Mutating a nanobody against a plasmid stabilization system protein

The target is a plasmid stabilization system protein from Planctomycetota, or possibly one domain of it: MDERPFWFHPDASAEVLVAHDRYGEVTFKLAERFQDELERSRQTITRGPQVWPEYLYGTQRYLLKGFPYFIVYRAVPDRIEIIAVAHERQRPGYWADRTVS

The starting nanobody, numbered sequentially along its chain, is: QVQLVESGGGLVQSGDSLRLSCTASGRSIYLYNVGWYRQAPGKRRELVADITWFDNTKYADSVKGRFTISRDNTKDTVYLQMNSLKPEDTAVYYCNARRIGTDESYWGKGTQVTVSS

Here is the predicted structure of the unmutated complex.
């Protein structure tokens, strides 16, 4: 079990907000399901952050079940950094500038 | 709109513990960073502890090791467990919720904590 805290890049947090609010415009329950899936992803990634597929620029990705989003992250010594919460249709690597800060 | 209600304050003796609660209504607290602040008479309001929407925490140096902030999103509540209370901790305690990625911010009305020696 990895005990490193999660850190969200500010733009990744903004992506969570936009997605959550869009689902809430459909129904309150859909926004709750998105929220629950994000919480499940945290628990699943902390079980073994290294087991998920390698992705661009030294990151890994984790697909949210039931939603067209995936989490782009990287594990550094003191934290697990969430670089993007990316919609499947977005251009691969649009978040690359976030990995150089 | 989000309304925040603090509870759990009171009069206690030095060395005692209290647990403060900040309960939100009107909207889920999920996408909010929530902090506890305190203000003693004649002093500026100061940050005591903060918890992000994804459970990262910060503490003022004066309370590290004694206070613990936590959240329960299923109850829309953020807690401040205050152990080993000192007279210097006497203040009105306020919670503040700030929605991520926005300027949206809400304050509670506060709850008094008084620690006698």
């Amino acid at each position: 079990m990895d005990e490193r805290p999660f850190w969200f890049h500010p733009d990744a947090s903004a992506e969570v907000l936009v997605a959550h609010d869009r689902y809430g415009e459909v129904t309150f329950k859909l926004a709750e399901r998105f929220q629950d899936e994000l919480e499940r992803s945290r628990q699943t990634i902390t079980r073994g952050p290294q087991v998920w597929p390698e992705y661009l620029y030294g990151t890994q990705r984790y697909l949210l079940k039931g939603f067209p989003y995936f989490i782009v992250y990287r594990a550094v010594p003191d934290r697990i950094e969430i670089i993007a919460v990316a919609h499947e249709r977005q251009r691969p690597g649009y978040w690359a500038d976030r990995t150089v800060s | 709109q989000v309304q925040l209600v603090e509870s759990g304050g009171g009069l206690v003796q030095s060395g005692d513990s209290l647990r403060l609660s900040c309960t939100a209504s009107g909207r889920s607290i999920y996408l909010y960073n929530v902090g506890w602040y305190r203000q003693a008479p004649g002093k500026r309001r100061e940050l005591v502890a903060d918890i992000t929407w994804f459970d990262n925490t910060k503490y003022a140096d004066s309370v590290k090791g004694r206070f613990t902030i936590s959240r329960d999103n299923t109850k829309d509540t953020v807690y401040l467990q205050m152990n080993s209370l000192k007279p210097e901790d006497t203040a009105v305690y306020y919670c503040n919720a700030r929605r991520i990625g926005t300027d949206e911010s809400y304050w509670g009305k506060g709850t008094q904590v008084t620690v006698s020696s």

All structures here are computed, so every effect on binding is a prediction rather than a measurement.

Step 1 tries R99K/G101Y in the binder's CDR3, and predicted binding is greatly reduced. In the starting design, Arg99 lies against the target's Leu17 and forms a salt bridge with its Asp21, while Gly101 just grazes Leu17. The variant cannot be placed reliably. Lysine keeps the charge, so crowding by the bulky tyrosine is one possible cause. The starting design remains the template, the best design so far.

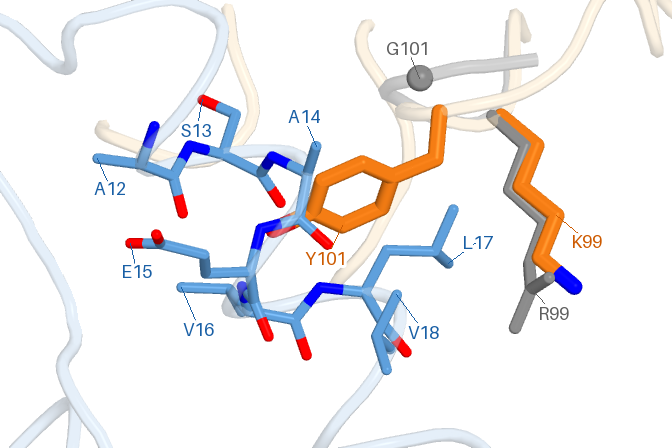
R99K/G101Y is laid onto the earlier pose near target residues Ala12 to Val18, with old side chains gray, new ones orange and the target's residues blue. The close-ups each come from a single predicted structure, whose polar contacts are dashed; a bond that most other predictions lack is treated as absent in the text.

In step 2, Y30A/F54L comes out far behind in the prediction. The template's Tyr30, in CDR1, rests on the target's His20 and Gln35, and its Phe54, in CDR2, meets the target's Phe6, Phe8 and Arg42. Removing both rings leaves no dependable pose, plausibly because too much contact surface goes at once.

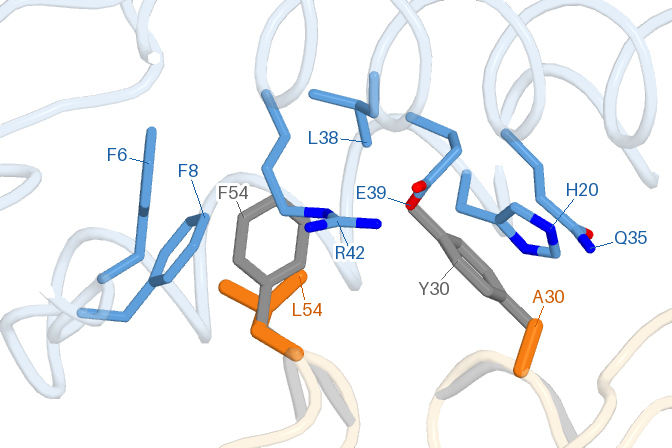
Y30A/F54L is laid onto the earlier pose beside target Phe6, Phe8, His20, Gln35 and Arg42.

Step 3 makes T52E/F54Y, which improves predicted binding. The binder's Tyr54 lies along the target's strand at Phe6, Trp7 and Phe8, and its backbone hydrogen-bonds to Arg42. Residue 52 makes no consistent contact before or after. Elsewhere, the binder's Tyr30 and Trp53 gain hydrogen bonds to the target's Glu39 and Ser13, respectively. In exchange, its Asp55 loses a salt bridge with Arg42, and its Asn56 a hydrogen bond to the Phe6 backbone. Neither mutation can be credited alone, and both enter the template.

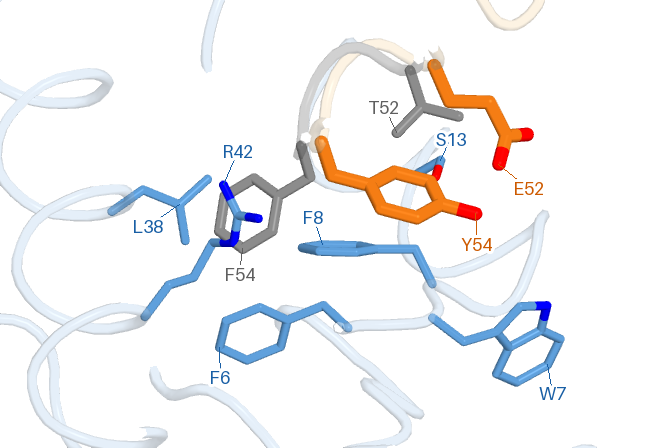
T52E/F54Y is shown with target Phe6, Trp7, Phe8, Ser13 and Arg42.

With Y54H/R99K in step 4, the design ranks worse. The binder's Lys99 preserves the salt bridge to the target's Asp21. His54, however, keeps only the target's Phe8, and the bond from binder Trp53 to target Ser13 disappears. The contacts suggest that a smaller, more polar ring covers the aromatic strand poorly. The template stays as it is.

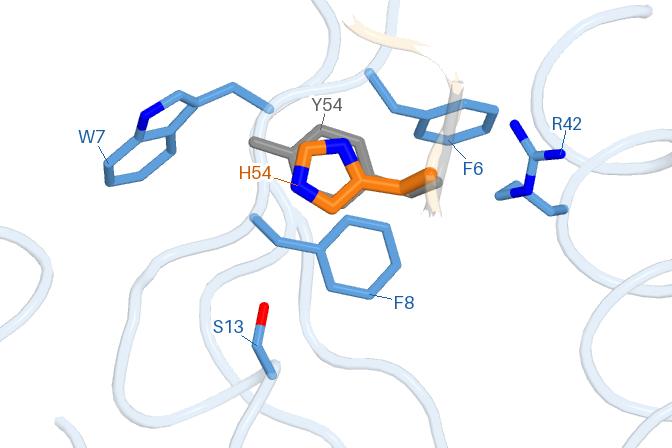
Y54H is shown with target Phe6, Trp7, Phe8, Ser13 and Arg42.

Step 5 introduces Y30W/I100V and comes out ahead in the prediction. The binder's Trp30 keeps tyrosine's contacts with the target's His20, Gln35 and Glu39, including the Glu39 hydrogen bond, and also reaches Val16 and Leu38. An indole offers a broader nonpolar face while still donating a hydrogen bond, which seems to suit this helical surface. Val100 stays on the target's Ser13 but leaves Leu17, which the binder's Arg99 now touches again. Both mutations are carried forward.

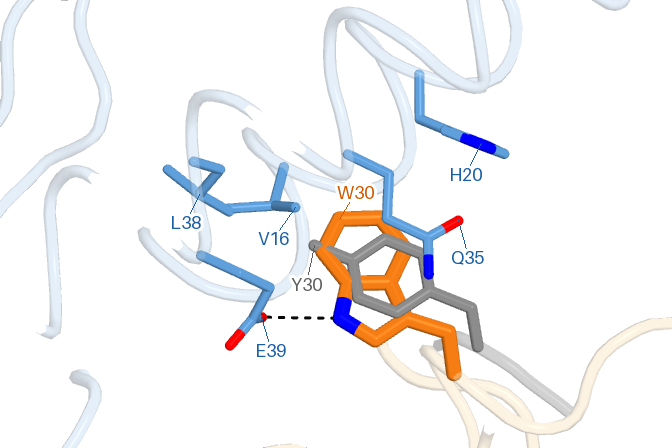
Y30W is shown with target Val16, His20, Gln35, Leu38 and Glu39.

Step 6, W53N/Y54F, ranks far worse. In the template, Trp53 spans the target's Phe8, Ser13, Val16 and Leu38, linking strand and helices, and hydrogen-bonds to Ser13. No trustworthy pose emerges for the variant. Asparagine can form hydrogen bonds but offers little nonpolar surface, so it is a likelier cause than the missing hydroxyl at binder position 54.

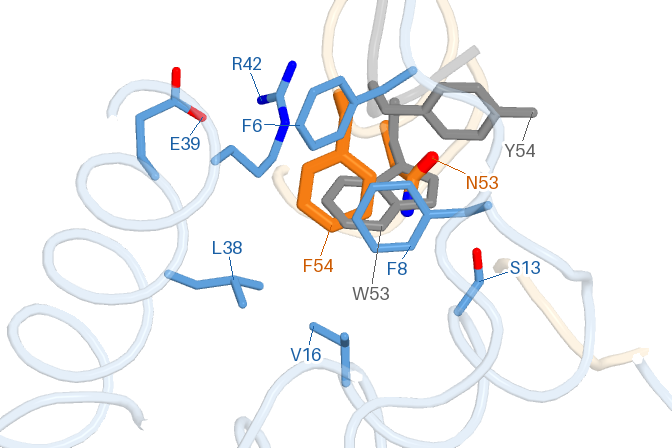
W53N/Y54F is shown with target Phe6, Phe8, Ser13, Val16 and Leu38.

Predicted binding is sharply reduced by W30R/V100T in step 7. Arginine replaces the binder's broad indole with a flexible charged chain, and threonine puts a hydroxyl where valine meets the target's Ser13. The placement is too uncertain to read new contacts, though losing nonpolar surface at both sites may be responsible.

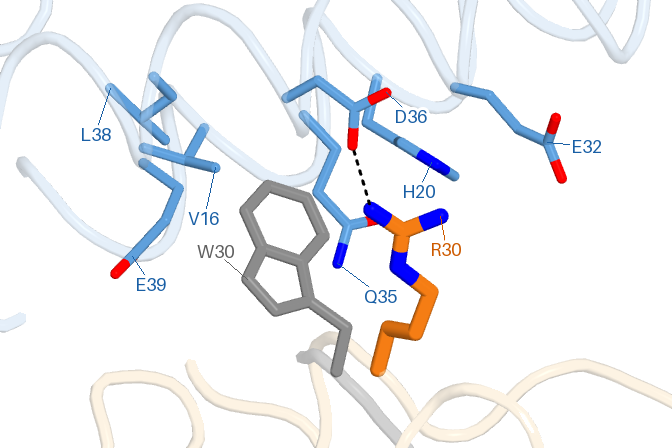
W30R is shown with target Val16, His20, Glu32, Gln35, Asp36, Leu38 and Glu39.

Step 8 tests W30Y/Y54F, which falls behind the template in the prediction. The binder's Tyr30 retains the hydrogen bond to the target's Glu39 but no longer reaches Val16 or Leu38. Phe54 reproduces all of Tyr54's contacts. The visible loss is therefore at position 30, which supports the larger ring there without ruling out a role for the Tyr54 hydroxyl.

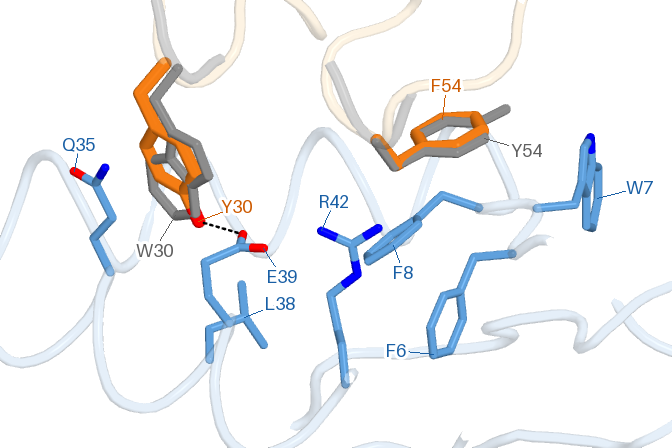
W30Y/Y54F is shown with target Phe6, Trp7, Phe8, Gln35, Leu38 and Glu39.

In step 9, L31M/Y54M leaves predicted binding much reduced. The template's Leu31, in CDR1, sits against the target's Val16, Leu17 and His20, and methionine loses His20. Met54 touches the target's Phe8 and Arg42 but gives up Phe6, Trp7 and the backbone hydrogen bond. Hydrophobicity alone seems insufficient, since flexible chains do not reproduce the fit of a branched leucine and a flat ring.

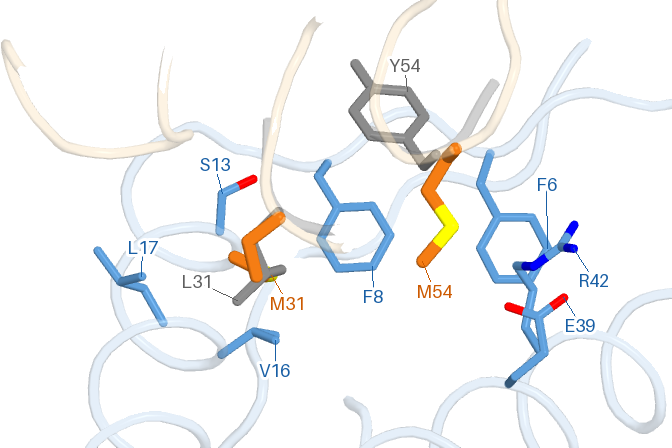
L31M/Y54M is shown with target Phe6, Phe8, Val16, Leu17 and Arg42.

Step 10 brings Y54W/V100I, and the design ranks far worse. Although larger, the binder's Trp54 covers less of the target's strand, holding Phe8 and the bond to Arg42 but losing Phe6 and Trp7. Ile100 regains the target's Leu17 while the binder's Arg99 loses it. Position 54 appears to need a particular ring shape more than extra bulk.

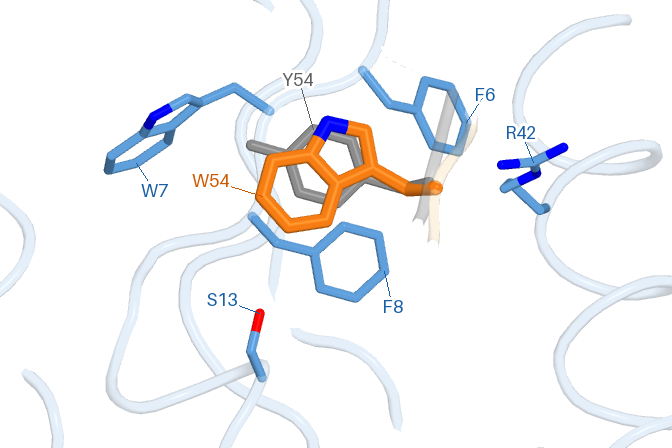
Y54W is shown with target Phe6, Trp7, Phe8, Ser13 and Arg42.

W30R/V100A, in step 11, comes out well behind in the prediction. The binder's Arg30 forms salt bridges with the target's Glu32, Asp36 and Glu39 and still touches Gln35, but it abandons Val16, His20 and Leu38. Ala100 only brushes the target's Ser13 and Leu17, and the binder's Trp53 no longer rests against Ser13. Exposed salt bridges compete with water, which may be why they fail to offset the lost packing.

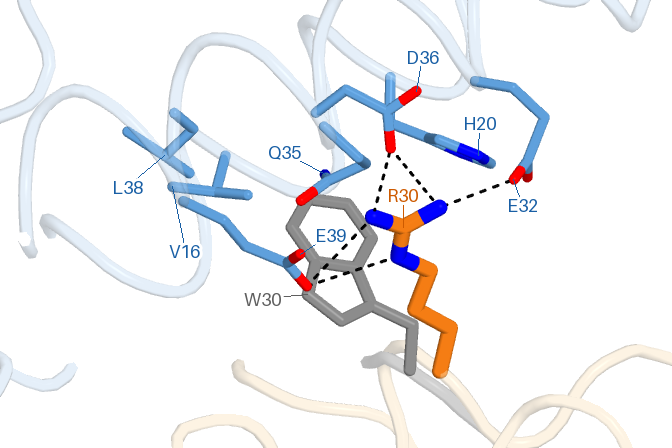
W30R is shown with target Val16, His20, Glu32, Gln35, Asp36, Leu38 and Glu39.

Step 12 makes W30Y/E52D, with a large reduction in predicted binding. This time the binder's Tyr30 holds only the target's His20 and Gln35, losing Glu39 as well as Val16 and Leu38. Neither Glu52 nor Asp52 touches the target consistently. The drop is larger than in step 8, so binder position 52 may matter indirectly, but the contacts do not show how.

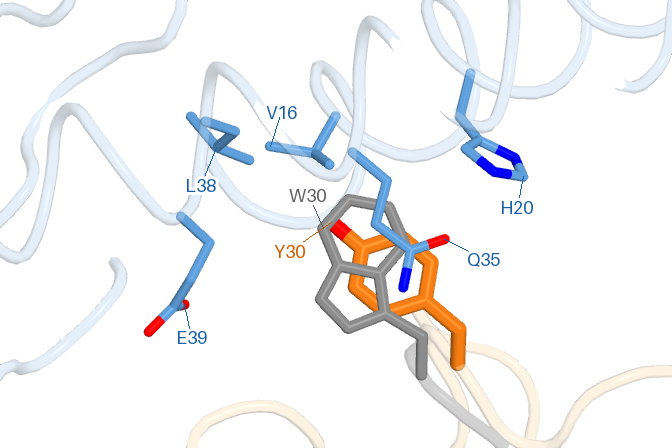
W30Y is shown with target Val16, His20, Gln35, Leu38 and Glu39.

For step 13 the mutations are W53D/Y54V, and they rank far worse. Both CDR2 rings are gone, and the model finds no convincing placement. Aspartate would bring a charge to the nonpolar patch of the target's Phe8, Val16 and Leu38, while valine is probably too short to cover its strand.

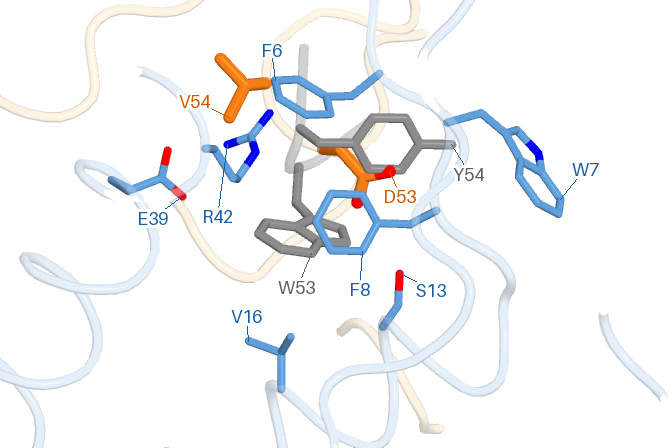
W53D/Y54V is laid onto the earlier pose beside target Phe6, Trp7, Phe8, Ser13 and Val16.

Step 14 pairs L31N/Y54F and greatly reduces predicted binding. The pose is again unreliable. Because binder Phe54 keeps its contacts in step 8, suspicion falls on Asn31. It resembles leucine in size but would put a polar amide against the target's Val16 and Leu17.

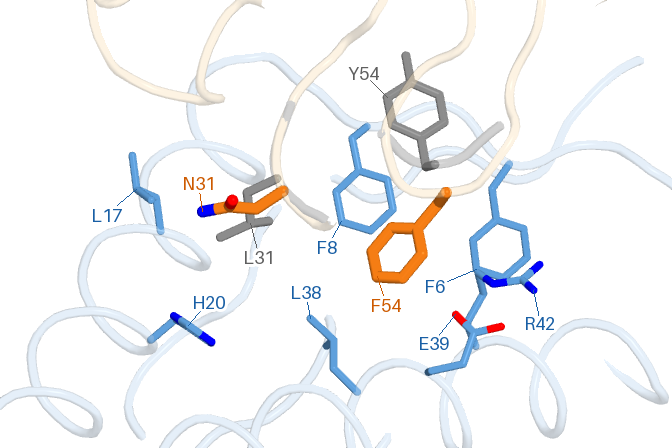
L31N/Y54F is shown with target Phe6, Phe8, Leu17, His20 and Arg42.

In step 15, W53F/Y54F lands far behind in the prediction. Both binder positions stay aromatic, yet no credible pose results. Phenylalanine has less reach than Trp53 and cannot hydrogen-bond to the target's Ser13. Together with steps 6 and 13, this suggests a need for tryptophan itself, although position 54 changes in each case too.

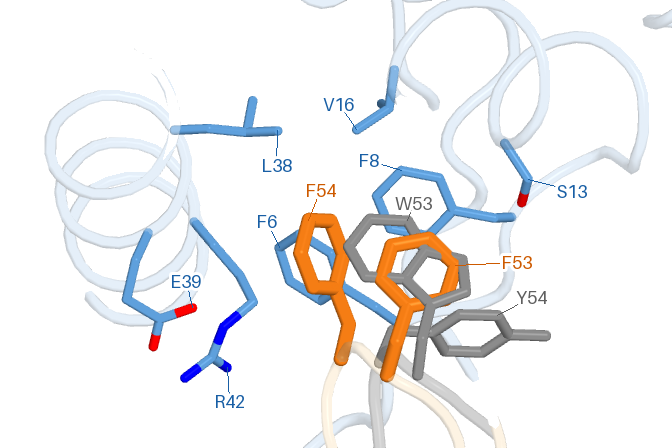
W53F/Y54F is shown with target Phe6, Phe8, Ser13, Val16 and Leu38.

Step 16 applies D55G/G101A, and predicted binding is improved. The binder's Gly101 only skims the target's Ala14, whereas the methyl group of Ala101 settles against it. Binder residue 55 has no lasting contact as aspartate or glycine. The methyl may fill a small gap, and glycine may ease the CDR2 turn, but their effects cannot be separated. Both join the template.

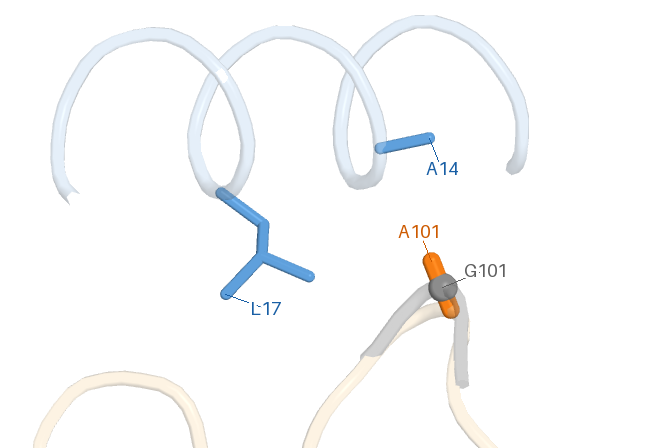
G101A is shown with target Ala14 and Leu17.

With Y54L/A101L, step 17 ranks far worse, and the binder shifts on the target. Leu101 meets the target's Leu17 instead of Ala14. Leu54 keeps the target's Phe8 and Arg42 but trades Phe6 and Trp7 for Ser13 and Val16. The binder's Trp53 gains Leu17, and its Asn56 gains Trp7 and a hydrogen bond to the Phe8 backbone. Meanwhile, binder Trp30 loses its packing against the target's Leu38 and Glu39, and binder Leu31 leaves Leu17. The new contacts apparently do not repay these losses.

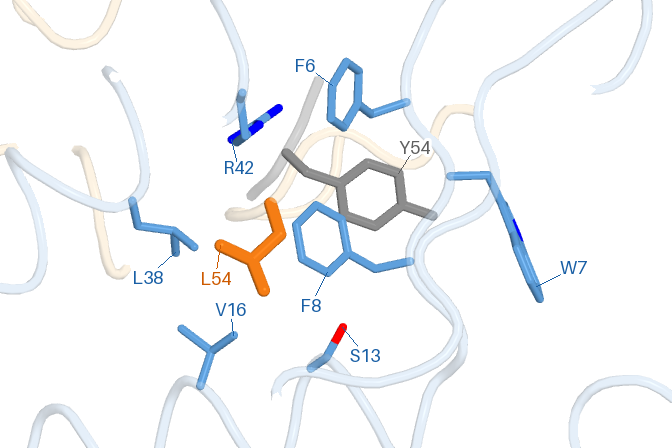
Y54L is shown with target Phe6, Trp7, Phe8, Ser13, Val16 and Arg42.

The best design overall is the template from step 16, carrying Y30W/T52E/F54Y/D55G/I100V/G101A. It comes out far ahead of the start in the prediction, and its interface is modeled with confidence.

Its sequence is: QVQLVESGGGLVQSGDSLRLSCTASGRSIWLYNVGWYRQAPGKRRELVADIEWYGNTKYADSVKGRFTISRDNTKDTVYLQMNSLKPEDTAVYYCNARRVATDESYWGKGTQVTVSS

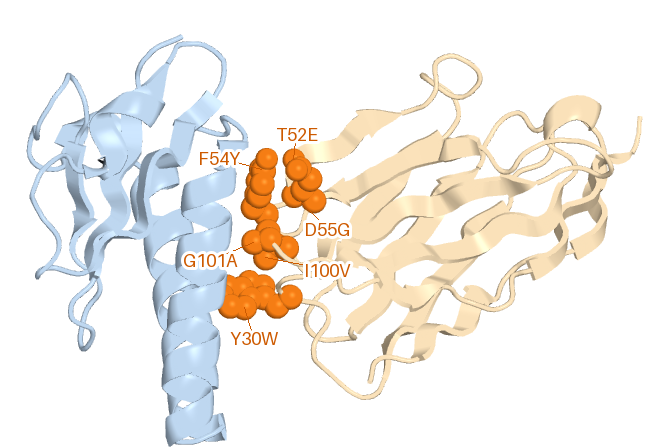
The whole final complex is shown with the target pale blue, the binder pale orange and the side chains that differ from the start as orange spheres.

Against this target, the predictions favor an interface carried by aromatic side chains at binder positions 30, 53 and 54. Tryptophan at 30 covers the target's Val16, His20, Gln35 and Leu38 and hydrogen-bonds to Glu39. Tryptophan at 53 joins the target's Phe8 to Val16 and Leu38 and hydrogen-bonds to Ser13. Position 54 suits a six-membered ring along the target's Phe6, Trp7 and Phe8, with tyrosine the best supported.

Around these, the predictions favor binder Leu31 against the target's Leu17 and His20, a positive residue such as Arg99 facing its Asp21, and compact nonpolar residues, Val100 and Ala101, beside its Ser13 and Ala14. Binder Glu52 and Gly55 are retained, though contacts do not explain any benefit.

The predictions disfavor shrinking either tryptophan, trading nonpolar contact for charge or polarity, putting histidine, tryptophan or an aliphatic chain at 54, and adding bulk at 101. Since every step changes a pair of residues, each single-position preference remains an inference.